# Mutating a nanobody against the FDX-ACB domain of phenylalanine--tRNA ligase

The target is the FDX-ACB domain of the phenylalanine--tRNA ligase beta subunit from Leptospira interrogans serogroup Icterohaemorrhagiae serovar copenhageni.

Target sequence: SQFPEAEIDLSILVGEKENTNVFTDLVKLERIPELKEGWVYSQFMGGNVPEGKKSVSYRFRLVNYERTFTQERIKEISDQLVILAGKNGFVLR

Starting nanobody binder, numbered sequentially rather than by an antibody scheme: QVQLVESGGGLVQAEGSLRLSCLVSGDSSGGKLMGWYRQAPGKQREFVARIYGDDTEGYADSVRGRFTISKDNSKKTLYLQMGSLQPEDTAVYYCRLLYKREYWGQGTQVTVSS

Co-folded model of the target and the binder:
């Protein structure tokens, strides 16, 4: 793409042994046109994370082949991911 | 085509136990995520528990330590073992399967009397 890419980061609390890859699969099912990939970039236990849980941080790469992203469009996608997480019982961090 | 049928609901006294079952029929060999949700009167449907293809589990905080999700792949059945039941657990319980799309059962009523 000739236009700058954008990123969205999102963190959730899950059980410490819980699978971390399924959330990215759920995001793919939303079929957001600009969203090209997502991955876990960090997992953390300890500190202010409740016992028995871990914080999993995801990064999503957004690409627009037609124009530069507006902050409004990035927020729309971010809000959609937040709603998806909530409806699947993931607690946002 | 996938179908989910819940069973095992009923009336139980507080502090009692129930086991819910969800029979999965149809082509579901690639199921990635299964779970239980519940809806109490006047409330939105809420997450209860989930189990992944790799058998790791997740729970809502309100049921952690009291409920156990499990599955038996040979019987194509998902279970929810509910212990230490309280009146606040009264709801219709729904089985959910995520496999290429979202599938839901019709639900089974659980009523916990004081």
């Amino acid at each position: 793409s000739q236009f700058p890419e954008a990123e969205i980061d999102l963190s959730i609390l899950v059980g410490e042994k819980e699978n971390t890859n399924v959330f990215t699969d759920l995001v793919k099912l939303e079929r957001i046109p600009e969203l090209k990939e997502g991955w876990v970039y960090s997992q953390f236990m300890g500190g202010n994370v409740p016992e028995g849980k871990k914080s999993v941080s995801y990064r999503f790469r957004l690409v627009n082949y037609e124009r530069t992203f507006t902050q409004e469009r990035i927020k729309e996608i971010s809000d959609q991911l937040v709603i998806l997480a909530g409806k699947n019982g993931f607690v946002l961090r | 085509q996938v179908q989910l049928v819940e069973s095992g609901g009923g009336l139980v006294q507080a502090e009692g136990s129930l086991r819910l079952s969800c029979l999965v029929s149809g082509d579901s060999s690639g199921g990635k995520l299964m779970g239980w949700y519940r809806q109490a009167p006047g409330k939105q449907r809420e997450f209860v528990a989930r189990i992944y293809g790799d058998d790791t589990e997740g729970y809502a905080d309100s049921v952690r330590g009291r409920f156990t999700i499990s599955k038996d792949n040979s019987k194509k059945t998902l279970y929810l073992q509910m212990g230490s039941l309280q009146p606040e657990d009264t709801a219709v319980y729904y089985c959910r399967l995520l496999y290429k799309r979202e599938y839901w059962g019709q639900g089974t009523q659980v009523t916990v009397s004081s």

Every structure and binding outcome here is a computed prediction, not an experimental finding.

## 1. Y52N/G58R/L98I

The starting design is our first template. Its Y52 hydrogen-bonds to target E18 and rests against E18, N19 and V22. Binder G58 grazes target E18, and binder L98 contacts target L26 and L29. What is your verdict on Y52N/G58R/L98I: a help, a hindrance, or neither?

Result: A major hindrance to predicted binding, so the template stays. The candidate cannot be placed reliably. Losing the aromatic ring or crowding position 58 could be responsible.

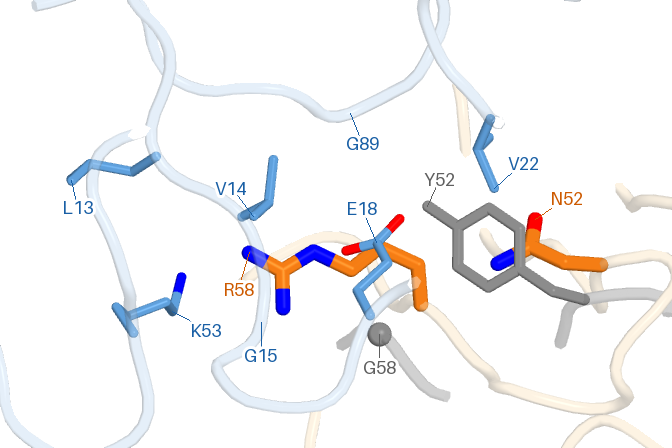
Y52N/G58R near target E18, V22, K53 and G89, with old side chains gray, new ones orange and target residues blue. In every panel, a dashed line is a polar contact in that particular model; the discussion ignores those that don't recur across predictions.

## 2. T56S/E57K/L98V

Binder T56 lies against target K17 and E18 and hydrogen-bonds to the N19 backbone. Binder E57 skims target E18, while binder L98 meets target L26 and L29. Is T56S/E57K/L98V neutral for binding?

Result: No, it is predicted to be beneficial, and becomes the template. S56 keeps the backbone bond and target E18 but lets go of K17, and K57 remains marginal. V98 touches target L26, which binder L33 now also reaches. Smaller side chains may let the surfaces settle together, though no single mutation can be credited.

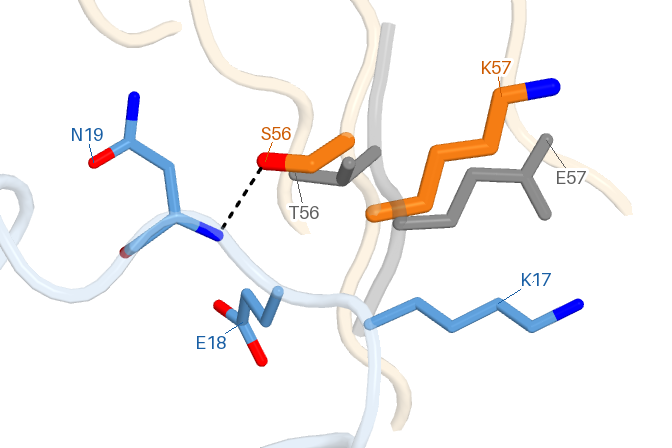
T56S/E57K beside target K17, E18 and N19.

## 3. R50L/D54Q

Binder R50 forms a salt bridge with target E18, hydrogen-bonds to the N88 backbone and leans on F90. Binder D54 hydrogen-bonds to target N19. How would you describe the impact of R50L/D54Q?

Result: Strongly negative, by prediction, and we keep the template. No dependable binding position emerges. Leucine's side chain can make neither of arginine's polar interactions, a plausible cause, although D54Q may contribute.

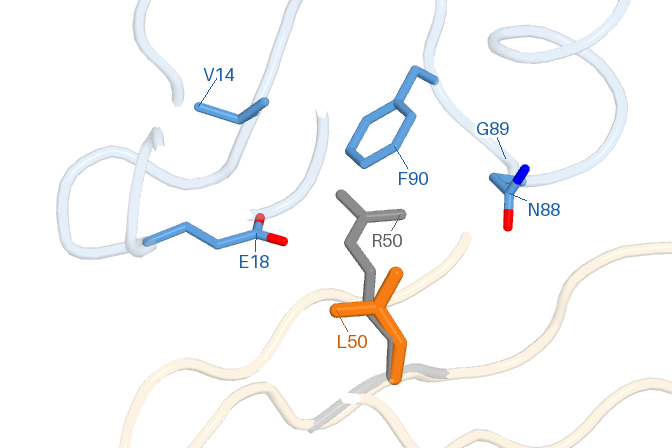
R50L, overlaid on the template's pose, near target E18, N88 and F90.

## 4. G30S/R96E

Binder G30 has no lasting contact, while binder R96 hydrogen-bonds to target N88. Would G30S/R96E strengthen the grip?

Result: Yes, modelled binding strengthens, and both mutations are carried forward. Neither new residue holds the target steadily, but binder R50 gains contact with target V22. The benefit may be indirect, and the old hydrogen bond appears dispensable.

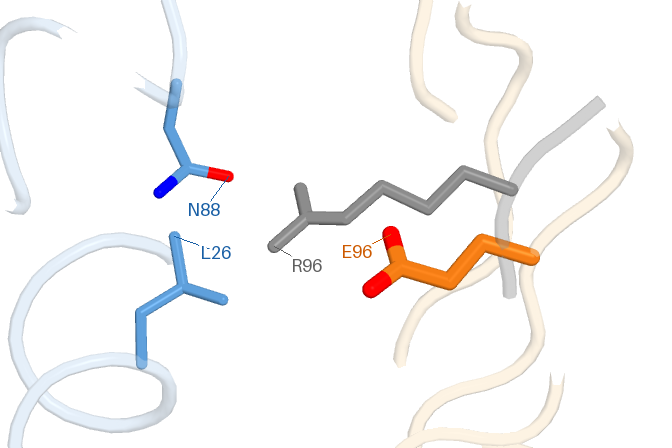
R96E with target L26 and N88.

## 5. Y52L/Y59I/R101L

In this template, Y52 spreads over target N19, N21, V22 and D25, hydrogen-bonding to D25. Binder Y59 and R101 only brush target K53 and L29, respectively. How does Y52L/Y59I/R101L alter the interaction?

Result: The computed interaction is greatly diminished, so the template stands. L52 retains only target N19 and V22, and binder L33 loses V22. I59 has no stable partner, and L101 grazes target R31. Leucine probably cannot replace tyrosine's broad ring and hydroxyl.

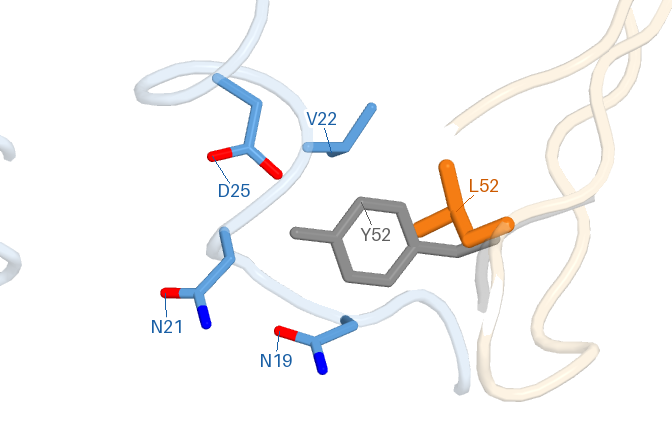
Y52L facing target N19, N21, V22 and D25.

## 6. Y52P/K100W

Binder Y52 covers that same patch, and the backbone of binder K100 hydrogen-bonds to target R31. Does Y52P/K100W tend to improve or spoil binding?

Result: It is expected to spoil binding badly and is dropped. The arrangement of the complex is uncertain. Proline removes the aromatic surface and restricts the backbone, possibly distorting the binder's CDR2 loop; tryptophan's share is unknown.

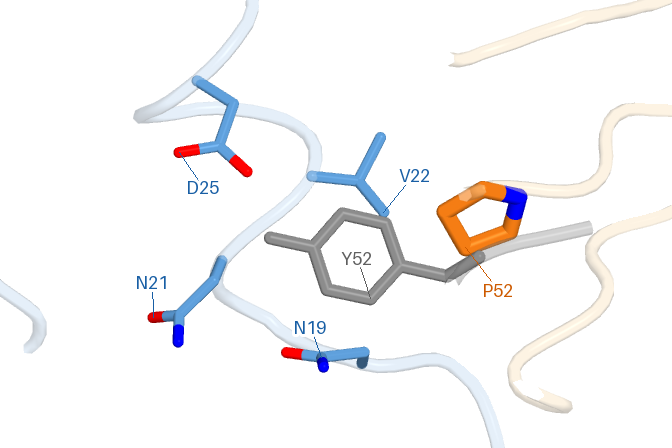
Y52P beside target N19, N21, V22 and D25.

## 7. R50N/Y52R/G58R

Binder R50 links target E18, V22, N88 and F90. Binder Y52 bonds to target D25, and binder G58 just reaches target E18. Is R50N/Y52R/G58R a help, a hindrance, or neither?

Result: A severe predicted hindrance, leaving the template unchanged. There is no trustworthy placement to inspect. Arginines added nearby apparently do not make up for the lost side chains, suggesting that a charge's location matters.

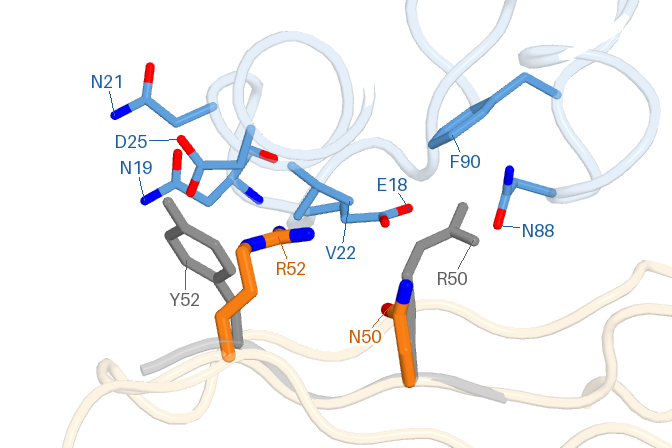
R50N/Y52R, superimposed on the template's pose, with target E18, V22, D25 and N88.

## 8. L33I/R50L/V98I

Binder L33 sits against target V22 and L26, binder R50 pairs with target E18, and binder V98 now rests on target L29. Is L33I/R50L/V98I a neutral change?

Result: No, it is highly detrimental in the prediction and is discarded. The binder finds no convincing position. Losing the R50 salt bridge is again a suspect, although isoleucine's shape could also fit poorly.

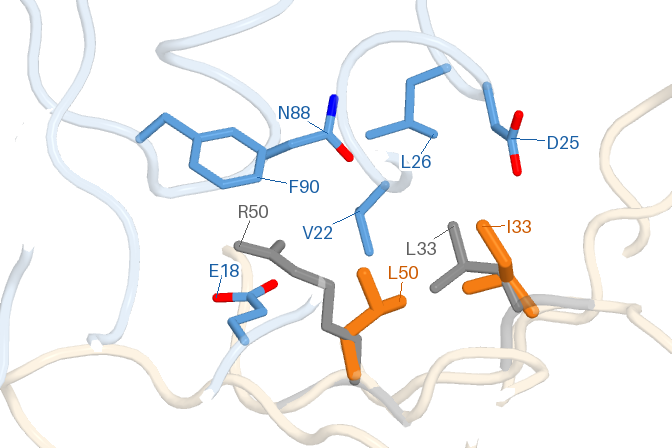
L33I/R50L, overlaid on the template's pose, near target E18, V22, L26 and F90.

## 9. K32N/V98L

Binder K32 makes glancing contact with target D25, and binder V98 touches target L29. What impact would you expect from K32N/V98L?

Result: Very negative, as modelled, so we retain the template. N32 has no steady contact. L98 reaches both target L26 and L29, but binder R50 loses target V22. The longer leucine may shift the fit, or the positive charge near target D25 may be missed.

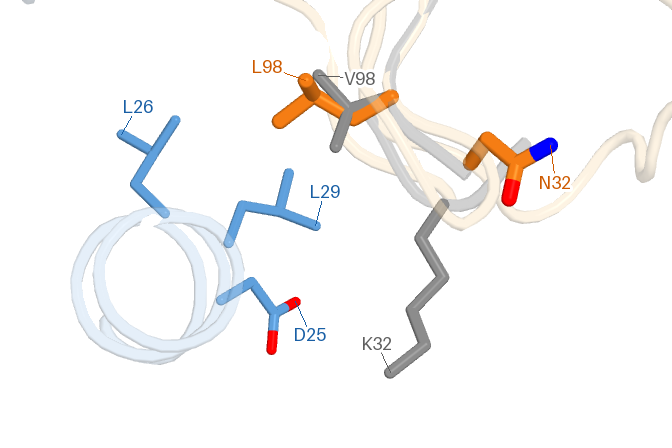
K32N/V98L with target D25, L26 and L29.

## 10. R50N/K57R

Binder R50 holds target E18 and the N88 backbone, whereas binder K57 scarcely meets target E18. Would R50N/K57R tighten the binder's hold?

Result: No, the predicted hold is much weaker, and neither mutation is kept. The docking is unreliable. Since K57R preserves a peripheral charge, the likelier cause is asparagine, which is short and uncharged.

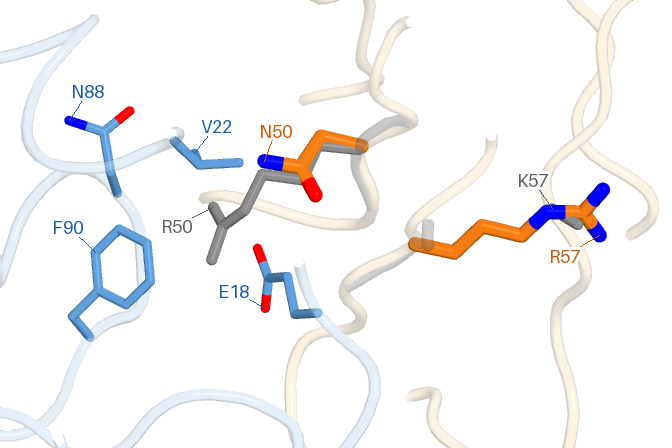
R50N/K57R, placed on the template's pose, near target E18, V22, N88 and F90.

## 11. G31A/L33I/V98L

Binder G31 has no consistent contact, while binder L33 and V98 together cover target V22, L26 and L29. What does G31A/L33I/V98L do to the interaction?

Result: The modelled interaction is sharply diminished, and the template remains. A31 stays unengaged, I33 only grazes target V22 and D25, and L98 meets target L26 and L29. Binder Y52 switches its hydrogen bond from target D25 to E18 and loses N21. Isoleucine branches closer to the backbone than leucine, which may spoil the fit against this helix.

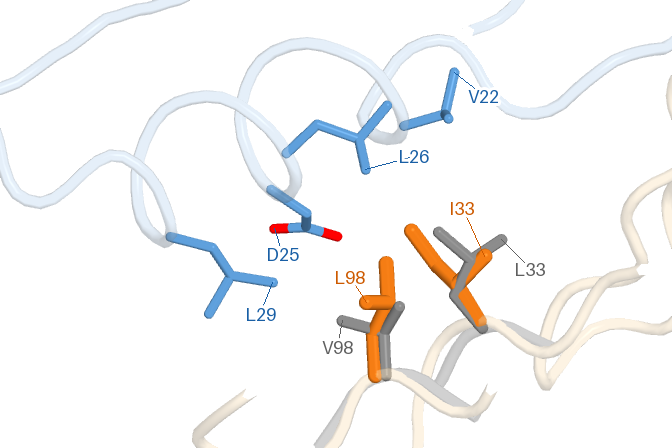
L33I/V98L facing target V22, D25, L26 and L29.

## 12. K32Y/K57N

Binder K32 and K57 lightly touch target D25 and E18, respectively. Would you say K32Y/K57N improves or spoils binding?

Result: It greatly spoils predicted binding and is set aside. Y32 has no lasting contact, and N57 still skims target E18. The contacts do not explain this, though removing positive charges near acidic target residues could reduce longer-range attraction.

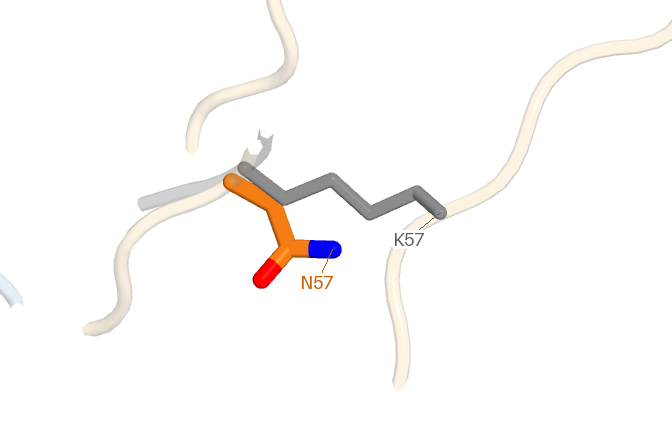
K57N, with no target residue close enough to be drawn.

## 13. Y52F/Y59D/R101K

Binder Y52 hydrogen-bonds to target D25, while binder Y59 and R101 brush target K53 and L29. Your verdict on Y52F/Y59D/R101K: help, hindrance, or neither?

Result: A large hindrance by computation, so the template holds. No credible complex emerges. Phenylalanine keeps the ring but lacks the hydroxyl, suggesting that the hydrogen bond matters. However, Y59D is a drastic change and could also be responsible.

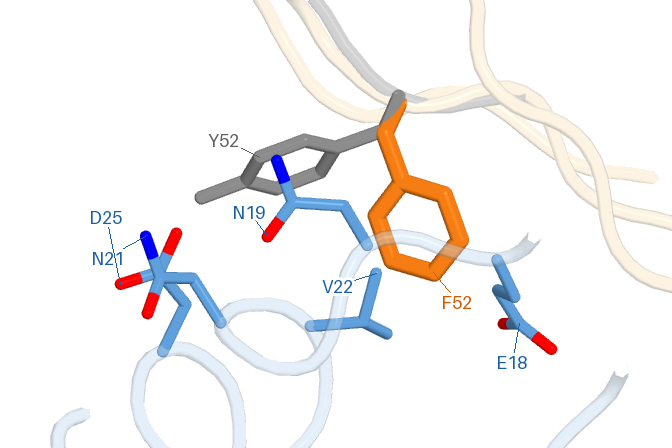
Y52F, overlaid on the template's pose, with target E18, N19, N21, V22 and D25.

## 14. R50L/K100P

Binder R50 bridges target E18 and N88, and binder K100 bonds to target R31 through its backbone. Is R50L/K100P neutral as far as binding goes?

Result: No, it is predicted to be very detrimental and is not adopted. The binder's orientation is unresolved. Leucine removes the positive charge, and proline may also bend the CDR3 backbone away from target R31.

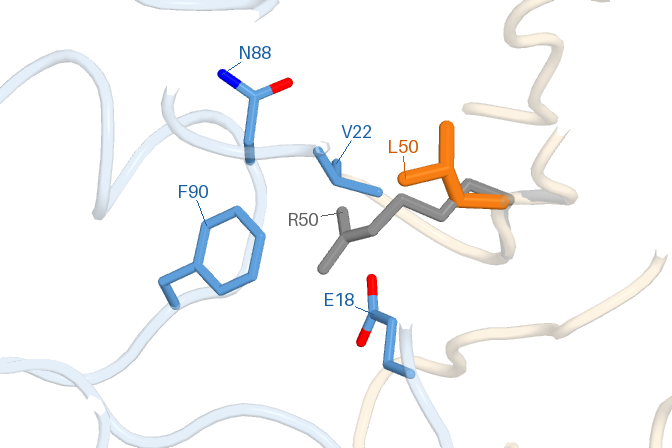
R50L, superimposed on the template's pose, beside target E18, V22, N88 and F90.

## 15. G31A/Y99L/K100G

Binder G31 and Y99 have no steady target partners, and binder K100 has its backbone bond to target R31. How would you describe the impact of G31A/Y99L/K100G?

Result: Positive, according to the prediction, and this candidate becomes the template. A31 and L99 remain unengaged, while G100 keeps the bond, which needs no side chain. These contacts leave the gain unexplained; perhaps CDR3 adopts its bound shape more easily.

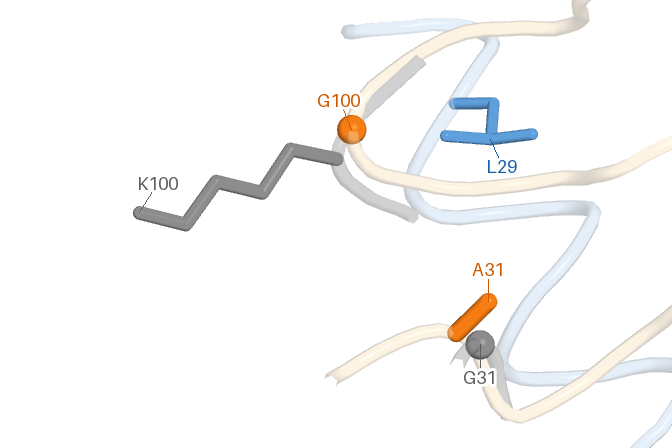
G31A/K100G with target L29.

## 16. R50N/D54W/G58D

Binder R50 pairs with target E18, binder D54 bonds to target N19, and binder G58 grazes target E18. Would R50N/D54W/G58D strengthen the grip?

Result: No, the computed grip weakens greatly, and we keep the template. The candidate has no well-defined position. It removes a positive charge and adds a negative one near target E18, probably inviting repulsion, while tryptophan may crowd target N19.

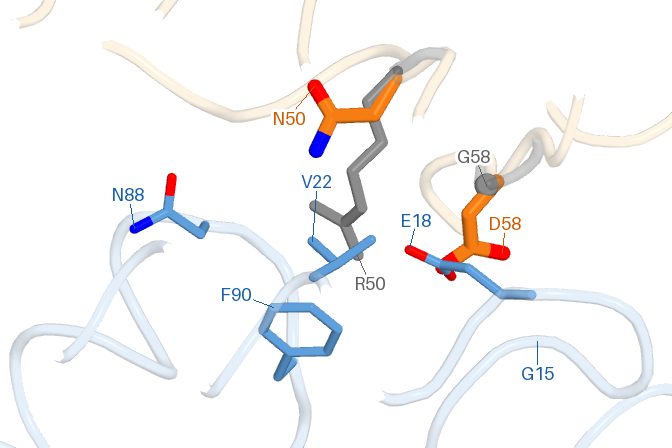
R50N/G58D, placed on the template's pose, near target G15, E18, N88 and F90.

## 17. Y52L/K57R

Binder Y52 still covers target N19, N21, V22 and D25, while binder K57 hardly reaches target E18. How does Y52L/K57R change the interaction?

Result: The predicted interaction is much diminished, so the template stays. L52 again keeps only target N19 and V22, and R57 remains marginal. The template's salt bridge from K32 to target D25 disappears, as do binder L33's contacts with target V22 and L26. Tyrosine may therefore help seat its neighbours.

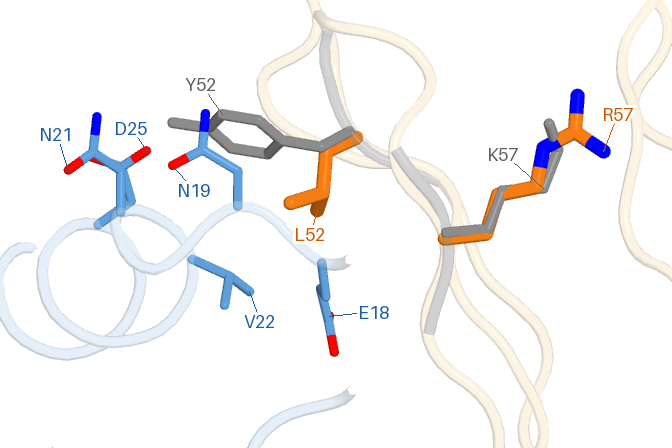
Y52L/K57R beside target E18, N19, N21, V22 and D25.

## 18. L33V/K57H/V98Y

Binder L33 contacts target V22 and L26, binder K57 skims target E18, and binder V98 meets target L29. Does L33V/K57H/V98Y tend to improve or spoil binding?

Result: It spoils modelled binding severely and is dropped. V33 keeps only target V22, H57 stays marginal, and Y98 spans target L26 and L29. Binder Y37, R50 and Y52 gain hydrogen bonds to the target's K87 backbone, G89 backbone and E18, respectively. Yet binder K32 loses its salt bridge, and binder Y37 and F47 lose their contacts with target N88. The bulky tyrosine may push the binder into a poorer fit despite the new bonds.

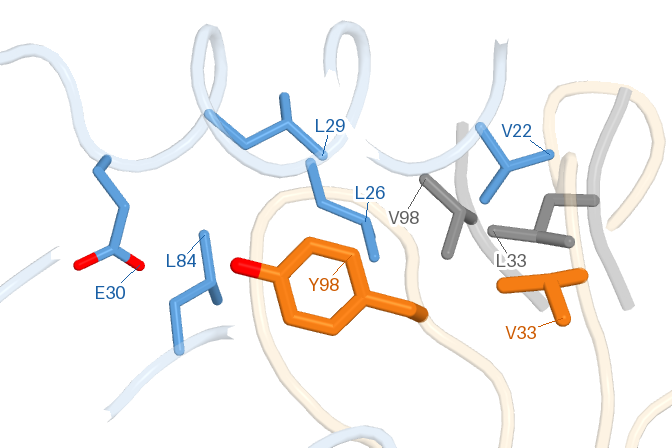
L33V/V98Y near target V22, L26, L29, E30 and L84.

## 19. L33R/Y52S/G58K

Binder L33 lies on target V22 and L26, binder Y52 bonds to target D25, and binder G58 brushes target E18. Is L33R/Y52S/G58K a help, a hindrance, or neither?

Result: A major predicted hindrance, and the template is retained. No reliable binding geometry appears. Arginine puts a charge against a hydrophobic patch and serine gives up the aromatic surface, both plausible costs.

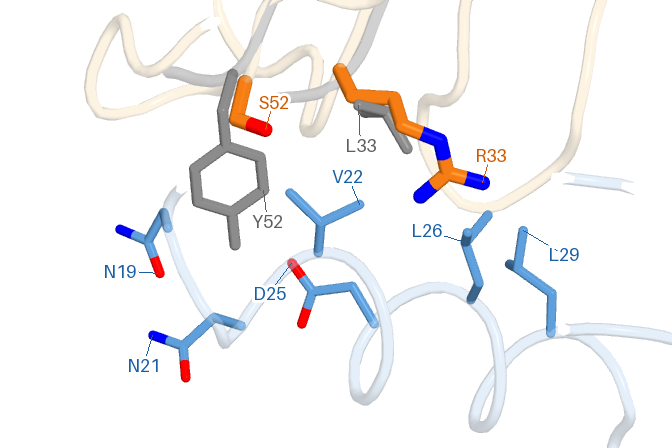
L33R/Y52S, overlaid on the template's pose, with target N19, V22, D25 and L26.

## What does this target want from a binder?

The best design is candidate 15, carrying G30S/G31A/T56S/E57K/R96E/L98V/Y99L/K100G. It is predicted to bind far better than the start, with a confidently modelled interface.

Final sequence: QVQLVESGGGLVQAEGSLRLSCLVSGDSSSAKLMGWYRQAPGKQREFVARIYGDDSKGYADSVRGRFTISKDNSKKTLYLQMGSLQPEDTAVYYCELVLGREYWGQGTQVTVSS

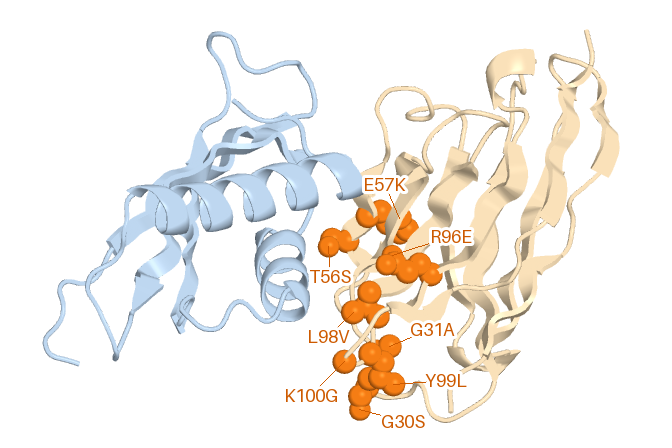
The final complex, with the target pale blue, the binder pale orange and side chains that differ from the start as orange spheres.

Mutations always come in groups here, so individual preferences are inferences. Above all, the predictions favor binder R50, whose long, charged side chain joins target E18, V22, N88 and F90, and binder Y52, whose ring and hydroxyl suit the patch from target N19 to D25. Every candidate replacing either fares far worse.

Against target V22, L26 and L29, they favor hydrophobic side chains of particular sizes: leucine at binder position 33 and valine at 98. Small polar binder residues D54 and S56 bond to target N19, and the backbone of binder G100 bonds to target R31. Binder K32 and D61 complement the charges of target D25 and K53, while the binder's framework aromatics Y37 and F47 meet the target around N88 and G89.

On the binder, the predictions argue against reshaping or charging position 33, enlarging 98, or removing the charge at 32. Replacing G58 also looks unfavorable, though it is only tried alongside the loss of R50 or Y52.